# Tuning a nanobody against a TraR/DksA-family regulator

The starting design was a nanobody modelled against a largely helical surface of a TraR/DksA-family transcriptional regulator. The structures and binding effects described here came from computation, not from measurement.

Target sequence: MNDRKAELETLRADLKARLSRFEAHQHREGGALDKDFEEQATQTQNDEVVDSLETETRTELAQIERALERINNGVGDECETCGEAIDPRRLQVLPYTTLCVDCAED

Starting nanobody: QVQLQESGGGLVQAGGSLRLSCAVSGITISHYWMYWYRQAPGKQRELVAIILVLGSTAYADSAKGRFTISRDNTKNTVYLQMDNLKPEDTAVYYCNAQTASENYWGQGTQVTVSS

Predicted complex (target, then binder):
Amino acid sequence: MNDRKAELETLRADLKARLSRFEAHQHREGGALDKDFEEQATQTQNDEVVDSLETETRTELAQIERALERINNGVGDECETCGEAIDPRRLQVLPYTTLCVDCAED
Amino acid sequence: QVQLQESGGGLVQAGGSLRLSCAVSGITISHYWMYWYRQAPGKQRELVAIILVLGSTAYADSAKGRFTISRDNTKNTVYLQMDNLKPEDTAVYYCNAQTASENYWGQGTQVTVSS
């Protein structure tokens, strides 16, 4: 289990940073809105995409935090639905998963 | 060194389909938001599709229902399946990889849709 927790912690930090920029945008508190979100590419014609990204970012962050909590509680390698061990190869490719392949397919 | 290499572009008739690929080296895409952008001559670069770290997706209105972004982390590759292509989809398509602090671009692949 090589650095699964460290990988998730890096992802969490990155998503938190991205989310705080979306929150500043919606509240117009950060001033320099969207500079890092930005650039040439994220032009204003797709404000609906920005709102969707915030929602999806919150969802993904929650999944990462749940996986980290389970790792910290010593159950990070057990399927949360059926209780069986999650394949270590699956955890390597999908460090955030809390489900074995059978339960995830449902 | 990070490289993003797009491929799969070309000439196609309206109504046709193409699948673009973005092969990535130097980073592991599983930690990146992966984007497809496009730029037609004389226009600003515009977002087409995004796939987030855990696989959630978002699409520009112009792409919704016709384009599908996906990725294969084991091949370190991102895809854009484009169906029901229209002449207005003609553009250079760019792959882009981002974190909060990193931003990498590919060189682009030309897509030309004839009427």

Residues are numbered sequentially along each chain, not by an antibody convention. In the nanobody's CDR1, H31 hydrogen-bonded to target E7, while W33 lay against target L15, R18, F22, L53 and T57. CDR2 gathered around target E60, which hydrogen-bonded to the loop's backbone from V53 through S56. The CDR3 backbone bonded to target D14 and R18, and the framework touched target Q40, A41 and Q45.

Every mutation below was in the nanobody. Each candidate was built from, and compared with, the reference: the best design up to that point.

## The CDR2 tip and its neighbours

The first candidate combined L54I and T99D. L54 had rested against target E60, Q63, I64 and Y96, and the backbone of T99 had bonded to target R18. The pair left the nanobody a far weaker binder by prediction. No reliable placement on the target emerged. Isoleucine branches closer to the backbone than leucine, and aspartate adds a charge near target D14, so either could have been responsible. The starting design remained the reference.

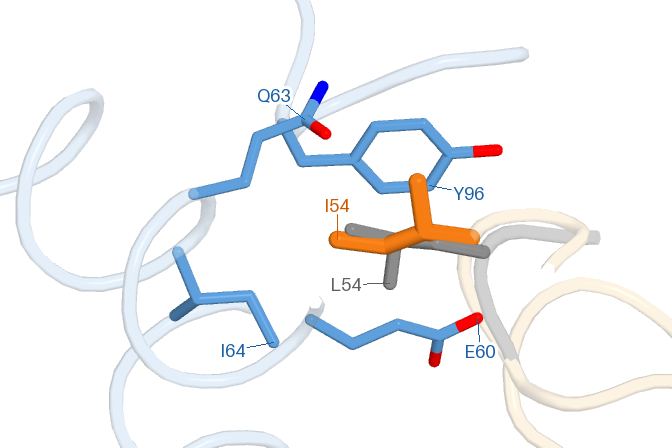
Position 54 in L54I beside target E60, Q63, I64 and Y96, with the old side chain gray, the new one orange and target residues blue. Throughout, dashed lines are the polar contacts of just the one model drawn; a bond that most other predictions lack is treated as absent in the text.

V53F enlarged a side chain that had touched only target L11. Under this variant, interaction with the target was predicted to be favoured. The ring reached target L11, D14 and L15, and the backbone bond to E60 survived. Elsewhere, nanobody A58 met target L53, while T99 lost its bond to R18. Fuller coverage of the hydrophobic L11 and L15 probably explained the gain. This candidate became the reference.

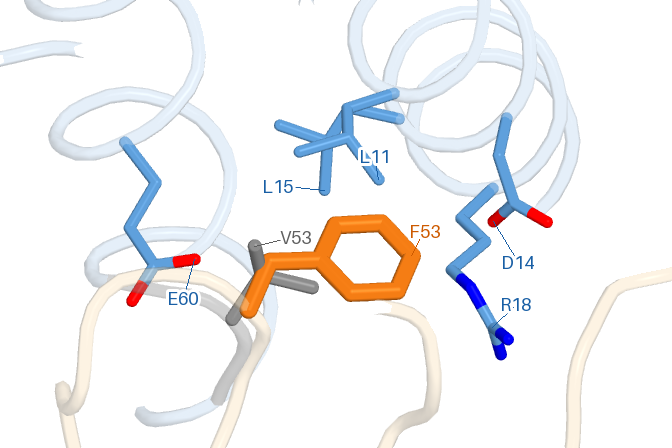
V53F with target L11, D14, L15, R18 and E60.

F53R then put arginine in place of that ring against target L11, D14 and L15. The variant was expected to bind much more weakly than the reference, and its position on the target was uncertain. Although acidic residues lay nearby, burying a charge against leucines probably cost more than a salt bridge could repay. F53 stayed.

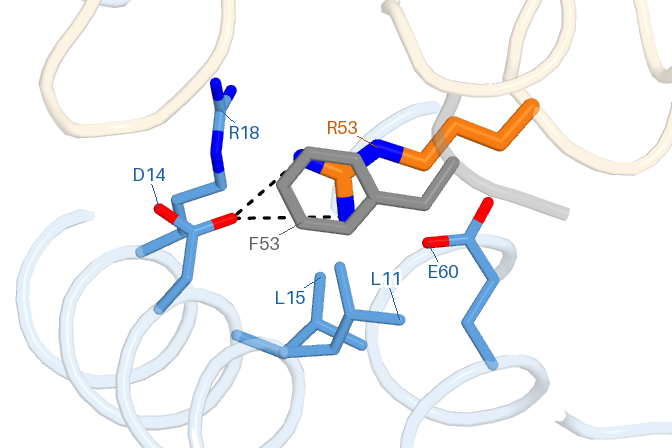
F53R with target L11, D14, L15, R18 and E60.

## CDR1 and the adjoining loops

S30R and W33F came together. S30 had only grazed target L11, whereas W33 lay against target L15, R18, F22 and L53. By calculation, this variant should bind more tightly than the reference. R30 formed a salt bridge with target E7, hydrogen-bonded to the backbone of Q92 and V93, and leaned on P95. F33 kept the tryptophan's partners except F22. Nanobody L52 also gained target T57, while A58 slipped away from target L53. Arginine's long reach offered a plausible explanation, but neither mutation was tested alone. Both entered the reference.

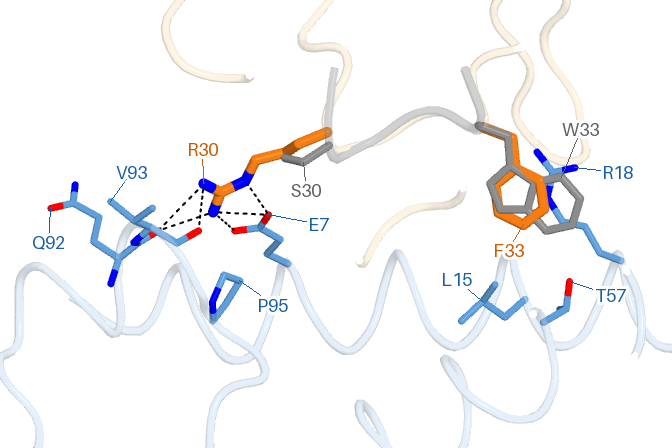
S30R and W33F with target E7, L15, R18, T57, Q92, V93 and P95.

L54D placed an acid where leucine had met target E60, Q63, I64 and Y96. Here, predicted binding went down sharply, and no dependable complex was obtained. Aspartate would give up hydrophobic contact with I64 and Y96 while setting a negative charge beside E60, a likely double penalty. The reference kept L54.

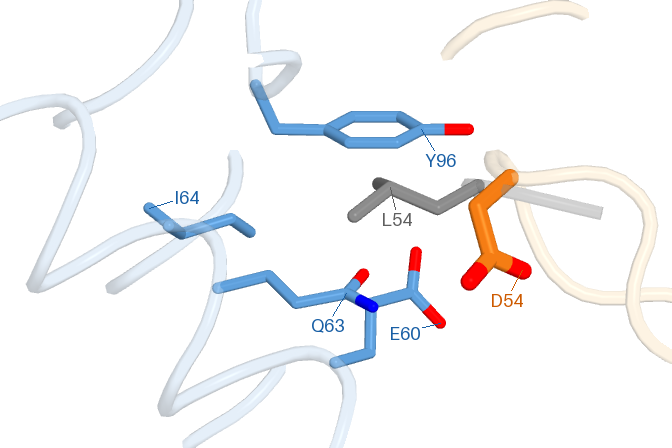
L54D with target E60, Q63, I64 and Y96.

The next candidate paired F33Y with T99S. F33 had sat against target L15, R18 and L53, and T99 had only brushed target D14 and R18. Were the nanobody to take on both, the expected result would be a loss of binding. Y33 preserved the ring's contacts and added a hydrogen bond to target T57, while S99 remained peripheral. The contacts did not explain the decline, though a hydroxyl must shed water to enter an interface, so a new bond need not be a net gain. Neither mutation was kept.

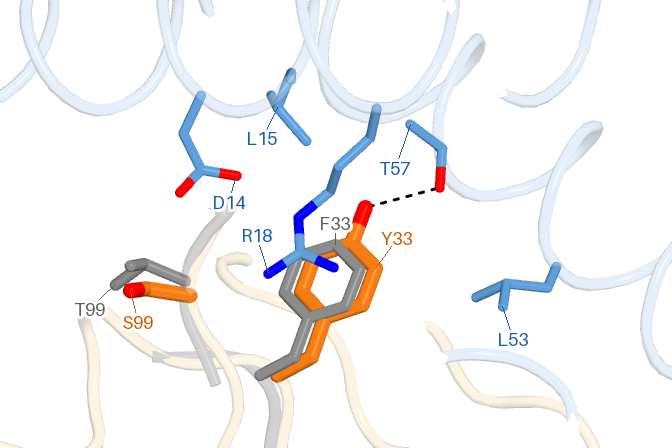
F33Y and T99S with target D14, L15, R18, L53 and T57.

## CDR2 along the target helices

L52R replaced a leucine that lay across target L53, E56, T57 and E60. It left the nanobody a much weaker binder in the prediction, without a trustworthy binding arrangement. The glutamates might have seemed natural partners for arginine, but the site apparently needed compact nonpolar bulk against target L53 and the carbon portions of its neighbours. L52 stayed.

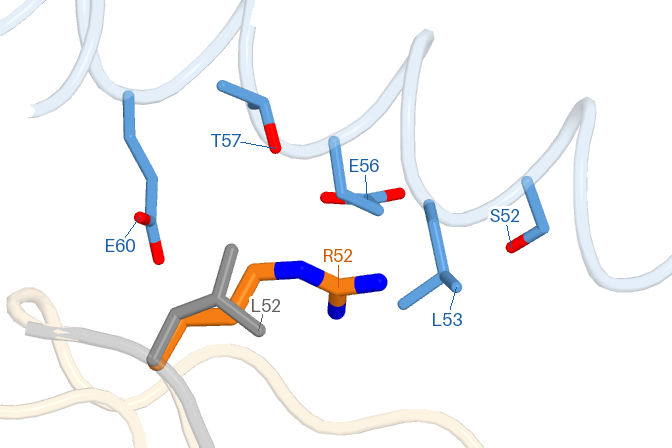
L52R with target S52, L53, E56, T57 and E60.

R30S and F53W altered the arginine that engaged target E7, Q92, V93 and P95, and the ring that covered target L11, D14 and L15. Under this variant, the modelled interaction was strongly disfavoured. S30 held no lasting contact. W53 kept target L11 and the backbone bond to E60, but traded D14 and L15 for P95 and Y96. Nanobody T99 regained its bond to target R18. Losing the salt bridge and displacing the ring could both have hurt, and the reference was unchanged.

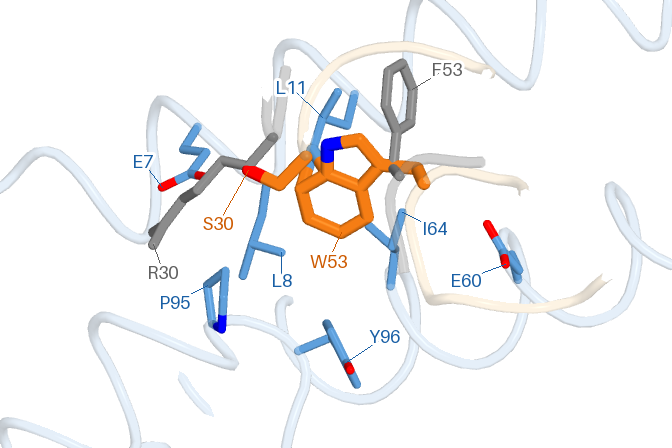
R30S and F53W with target E7, L8, L11, E60, I64, P95 and Y96.

L52G removed the side chain spanning target L53, E56, T57 and E60. One would expect this variant, from the modelling, to bind far more weakly than the reference. It could not be placed with confidence. Glycine probably left a gap and loosened the loop; together with L52R, this suggested that the leucine's size and nonpolar character both mattered. L52 was retained.

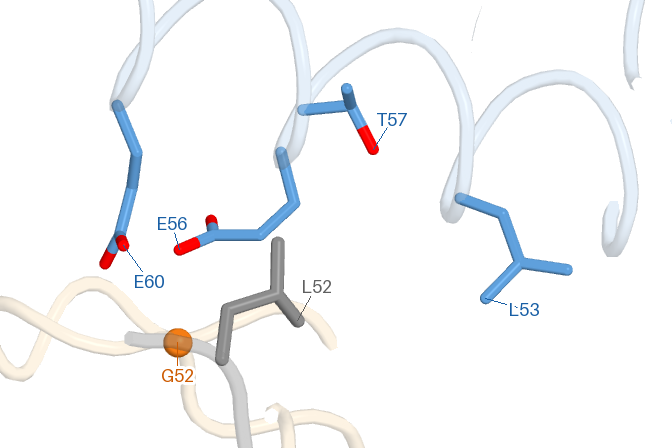
L52G with target L53, E56, T57 and E60.

## CDR3 and the central contacts

A100P changed a residue whose backbone had hydrogen-bonded to target D14 and R21. By prediction, the variant should bind about as well as the reference. Proline, which has no backbone NH, lost those bonds but nestled against target D14, A17 and R18. Nanobody K64 gained a salt bridge to target E48, while R30 lost its bond to V93 and H31 its close fit against E7. Gains and losses seemed to cancel, and the reference kept A100.

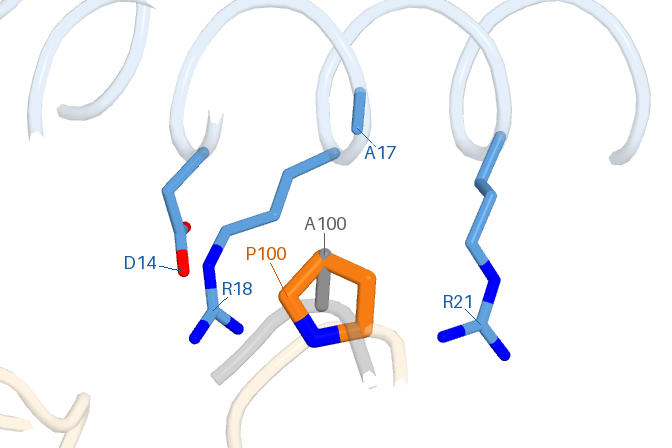
A100P with target D14, A17, R18 and R21.

L52H and F53Y changed adjacent residues, the first touching target L53, E56, T57 and E60, the second target L11, D14 and L15. For this pair, computed binding dropped steeply, and no convincing docked structure resulted. Both mutations added polarity where nonpolar side chains had fitted, a plausible cause, although their effects could not be separated. Neither was carried forward.

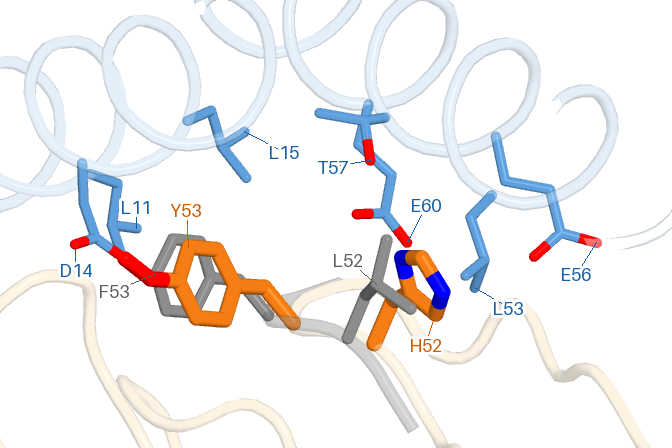
L52H and F53Y with target L11, D14, L15, L53, E56, T57 and E60.

F53V and T99P replaced the ring against target L11, D14 and L15 and the threonine skimming target D14 and R18. Adopting them was predicted to bring a loss of binding. V53 still touched target L11 and L15 but fell short of D14, and P99 only grazed R18. Nanobody R30 lost target V93 and P95, and A100 lost its bond to D14. The result agreed with the earlier preference for phenylalanine over valine, though proline may have contributed. The reference stood.

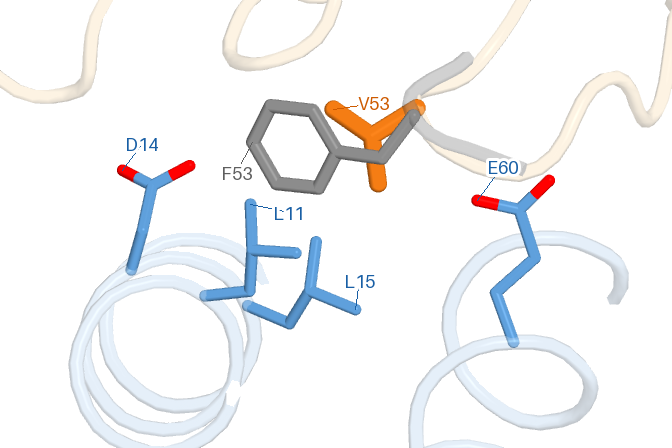
F53V with target L11, D14, L15 and E60.

## Around target L53 and E60

A58V enlarged an alanine that had scarcely reached target S52 and L53. It left the nanobody a stronger predicted binder. Valine settled against target S52, L53 and E56, with no other contacts changing. Its extra methyl groups probably filled spare room along the helix. This candidate became the reference.

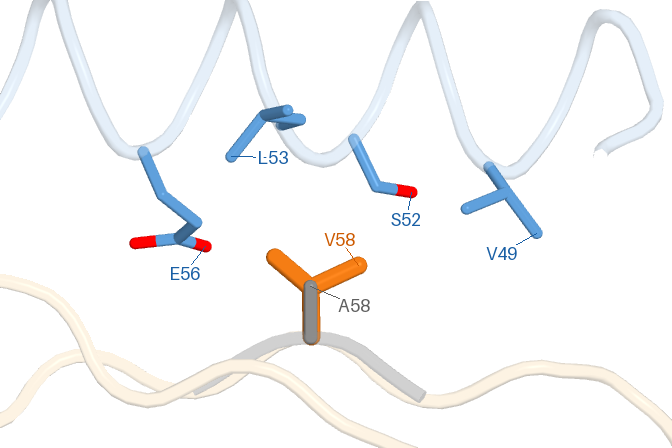
A58V with target V49, S52, L53 and E56.

F33H put a smaller, polar ring where phenylalanine had met target L15, R18 and L53. Under this variant, the computed interaction was disfavoured. Histidine touched and hydrogen-bonded to target R18 but lost L15 and L53, and nanobody H31 lost target L11. Added bonds from nanobody S56 to target E56 and from T99 to target R18 did not compensate. Hydrophobic coverage appeared more valuable here than polar bonding, and F33 stayed.

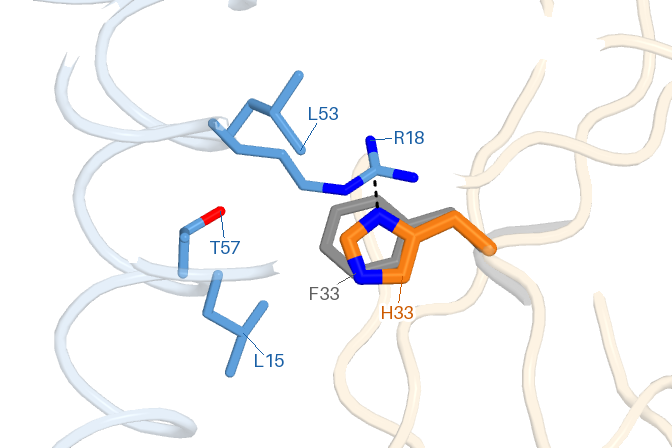
F33H with target L15, R18, L53 and T57.

L54W came with A100V. L54 had contacted target E60, Q63, I64 and Y96, and the A100 backbone had bonded to target D14 and R21. The variant was expected to bind more weakly than the reference. W54 gained target L11 and P95 but lost Q63, while V100 kept the backbone bonds and added side-chain contact with D14, A17 and R18. This broader footprint did not account for the decline; crowding or loop strain was possible. Neither mutation was kept.

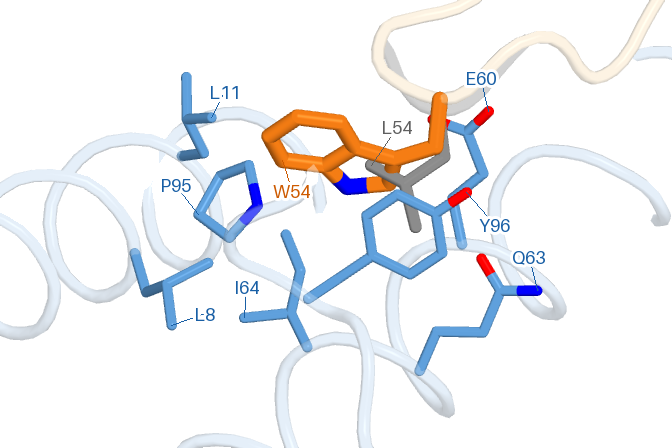
L54W with target L8, L11, E60, Q63, I64, P95 and Y96.

S56G removed a side chain that had touched target E56 and hydrogen-bonded to E60. By calculation, the variant should bind roughly as well as the reference. Only the backbone bond to target E60 remained, suggesting that the main chain did the useful work at this position. The reference retained S56.

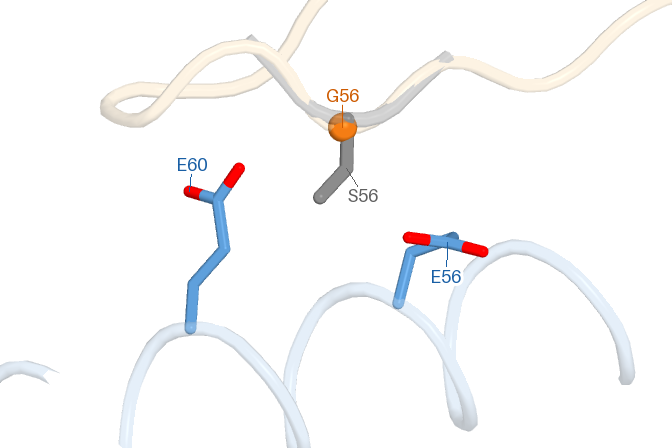
S56G with target E56 and E60.

I50V shortened a side chain resting on target L53. In this case, predicted binding stayed about where it was. Valine made only glancing contact with that leucine, but nanobody F33, L52 and V58 still surrounded it, which may explain the tolerance. I50 stayed in the reference.

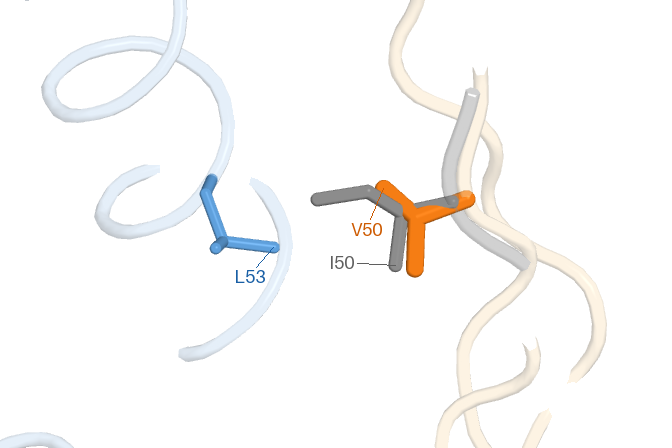
I50V with target L53.

V58M lengthened the residue lying against target S52, L53 and E56. Were the nanobody to take it on, the modelled result would be a loss of binding. Methionine kept those partners and reached target V49, but nanobody L52 lost target T57. The longer, more flexible chain may have disturbed its neighbour's fit. With alanine apparently too small, valine seemed the best match of the three and was retained.

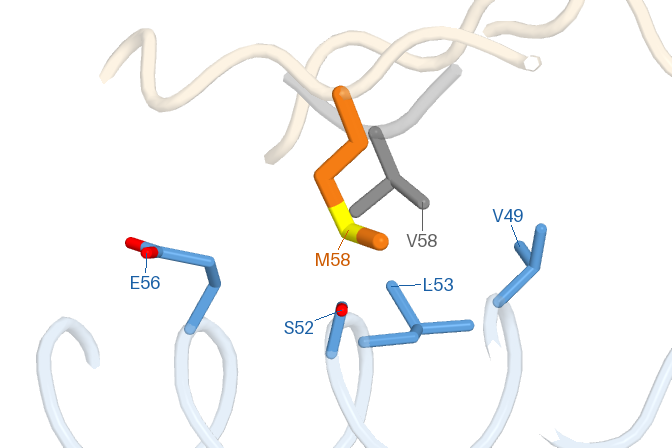
V58M with target V49, S52, L53 and E56.

## What this target asks of a binder

The best design carried S30R, W33F, V53F and A58V. It was predicted to bind far better than the starting nanobody, with a confidently modelled interface.

Final nanobody: QVQLQESGGGLVQAGGSLRLSCAVSGITIRHYFMYWYRQAPGKQRELVAIILFLGSTVYADSAKGRFTISRDNTKNTVYLQMDNLKPEDTAVYYCNAQTASENYWGQGTQVTVSS

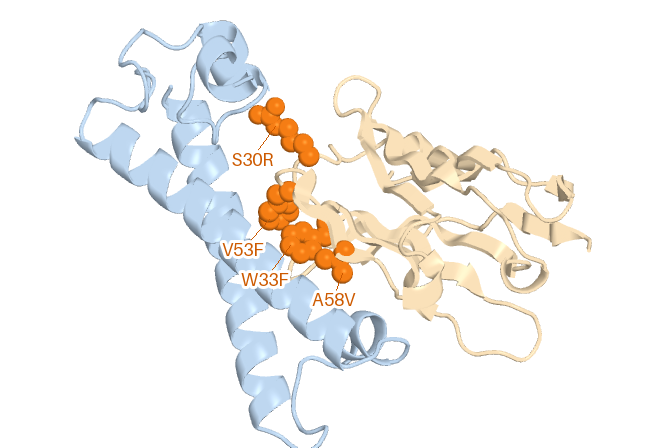
The final complex, with the target pale blue, the nanobody pale orange and side chains that differ from the start shown as orange spheres.

The predictions favoured well-fitted nonpolar side chains at the centre of the interface. On the nanobody, that meant phenylalanine at 53 over target L11 and L15, phenylalanine at 33 between target L15 and L53, leucine at 52 against target L53 and T57, leucine at 54 against target I64 and Y96, and a compact valine at 58 beside target S52 and L53.

Polar contacts framed this core. The CDR2 backbone held target E60, the CDR3 backbone met target D14, R18 and R21, and H31 bonded to target E7. Arginine at 30 suited the edge near target E7, Q92 and V93, although its contribution was never isolated. Positions 50, 56 and 100 tolerated valine, glycine and proline respectively, with no clear predicted gain.

The predictions argued against charges at nanobody positions 52, 53 and 54, despite the acidic target residues nearby, and against emptying position 52, making the ring at 33 polar or lengthening 58 to methionine. Extra hydrogen bonds or a wider footprint did not reliably improve predicted binding; matching each side chain's size and polarity to its site was the better guide.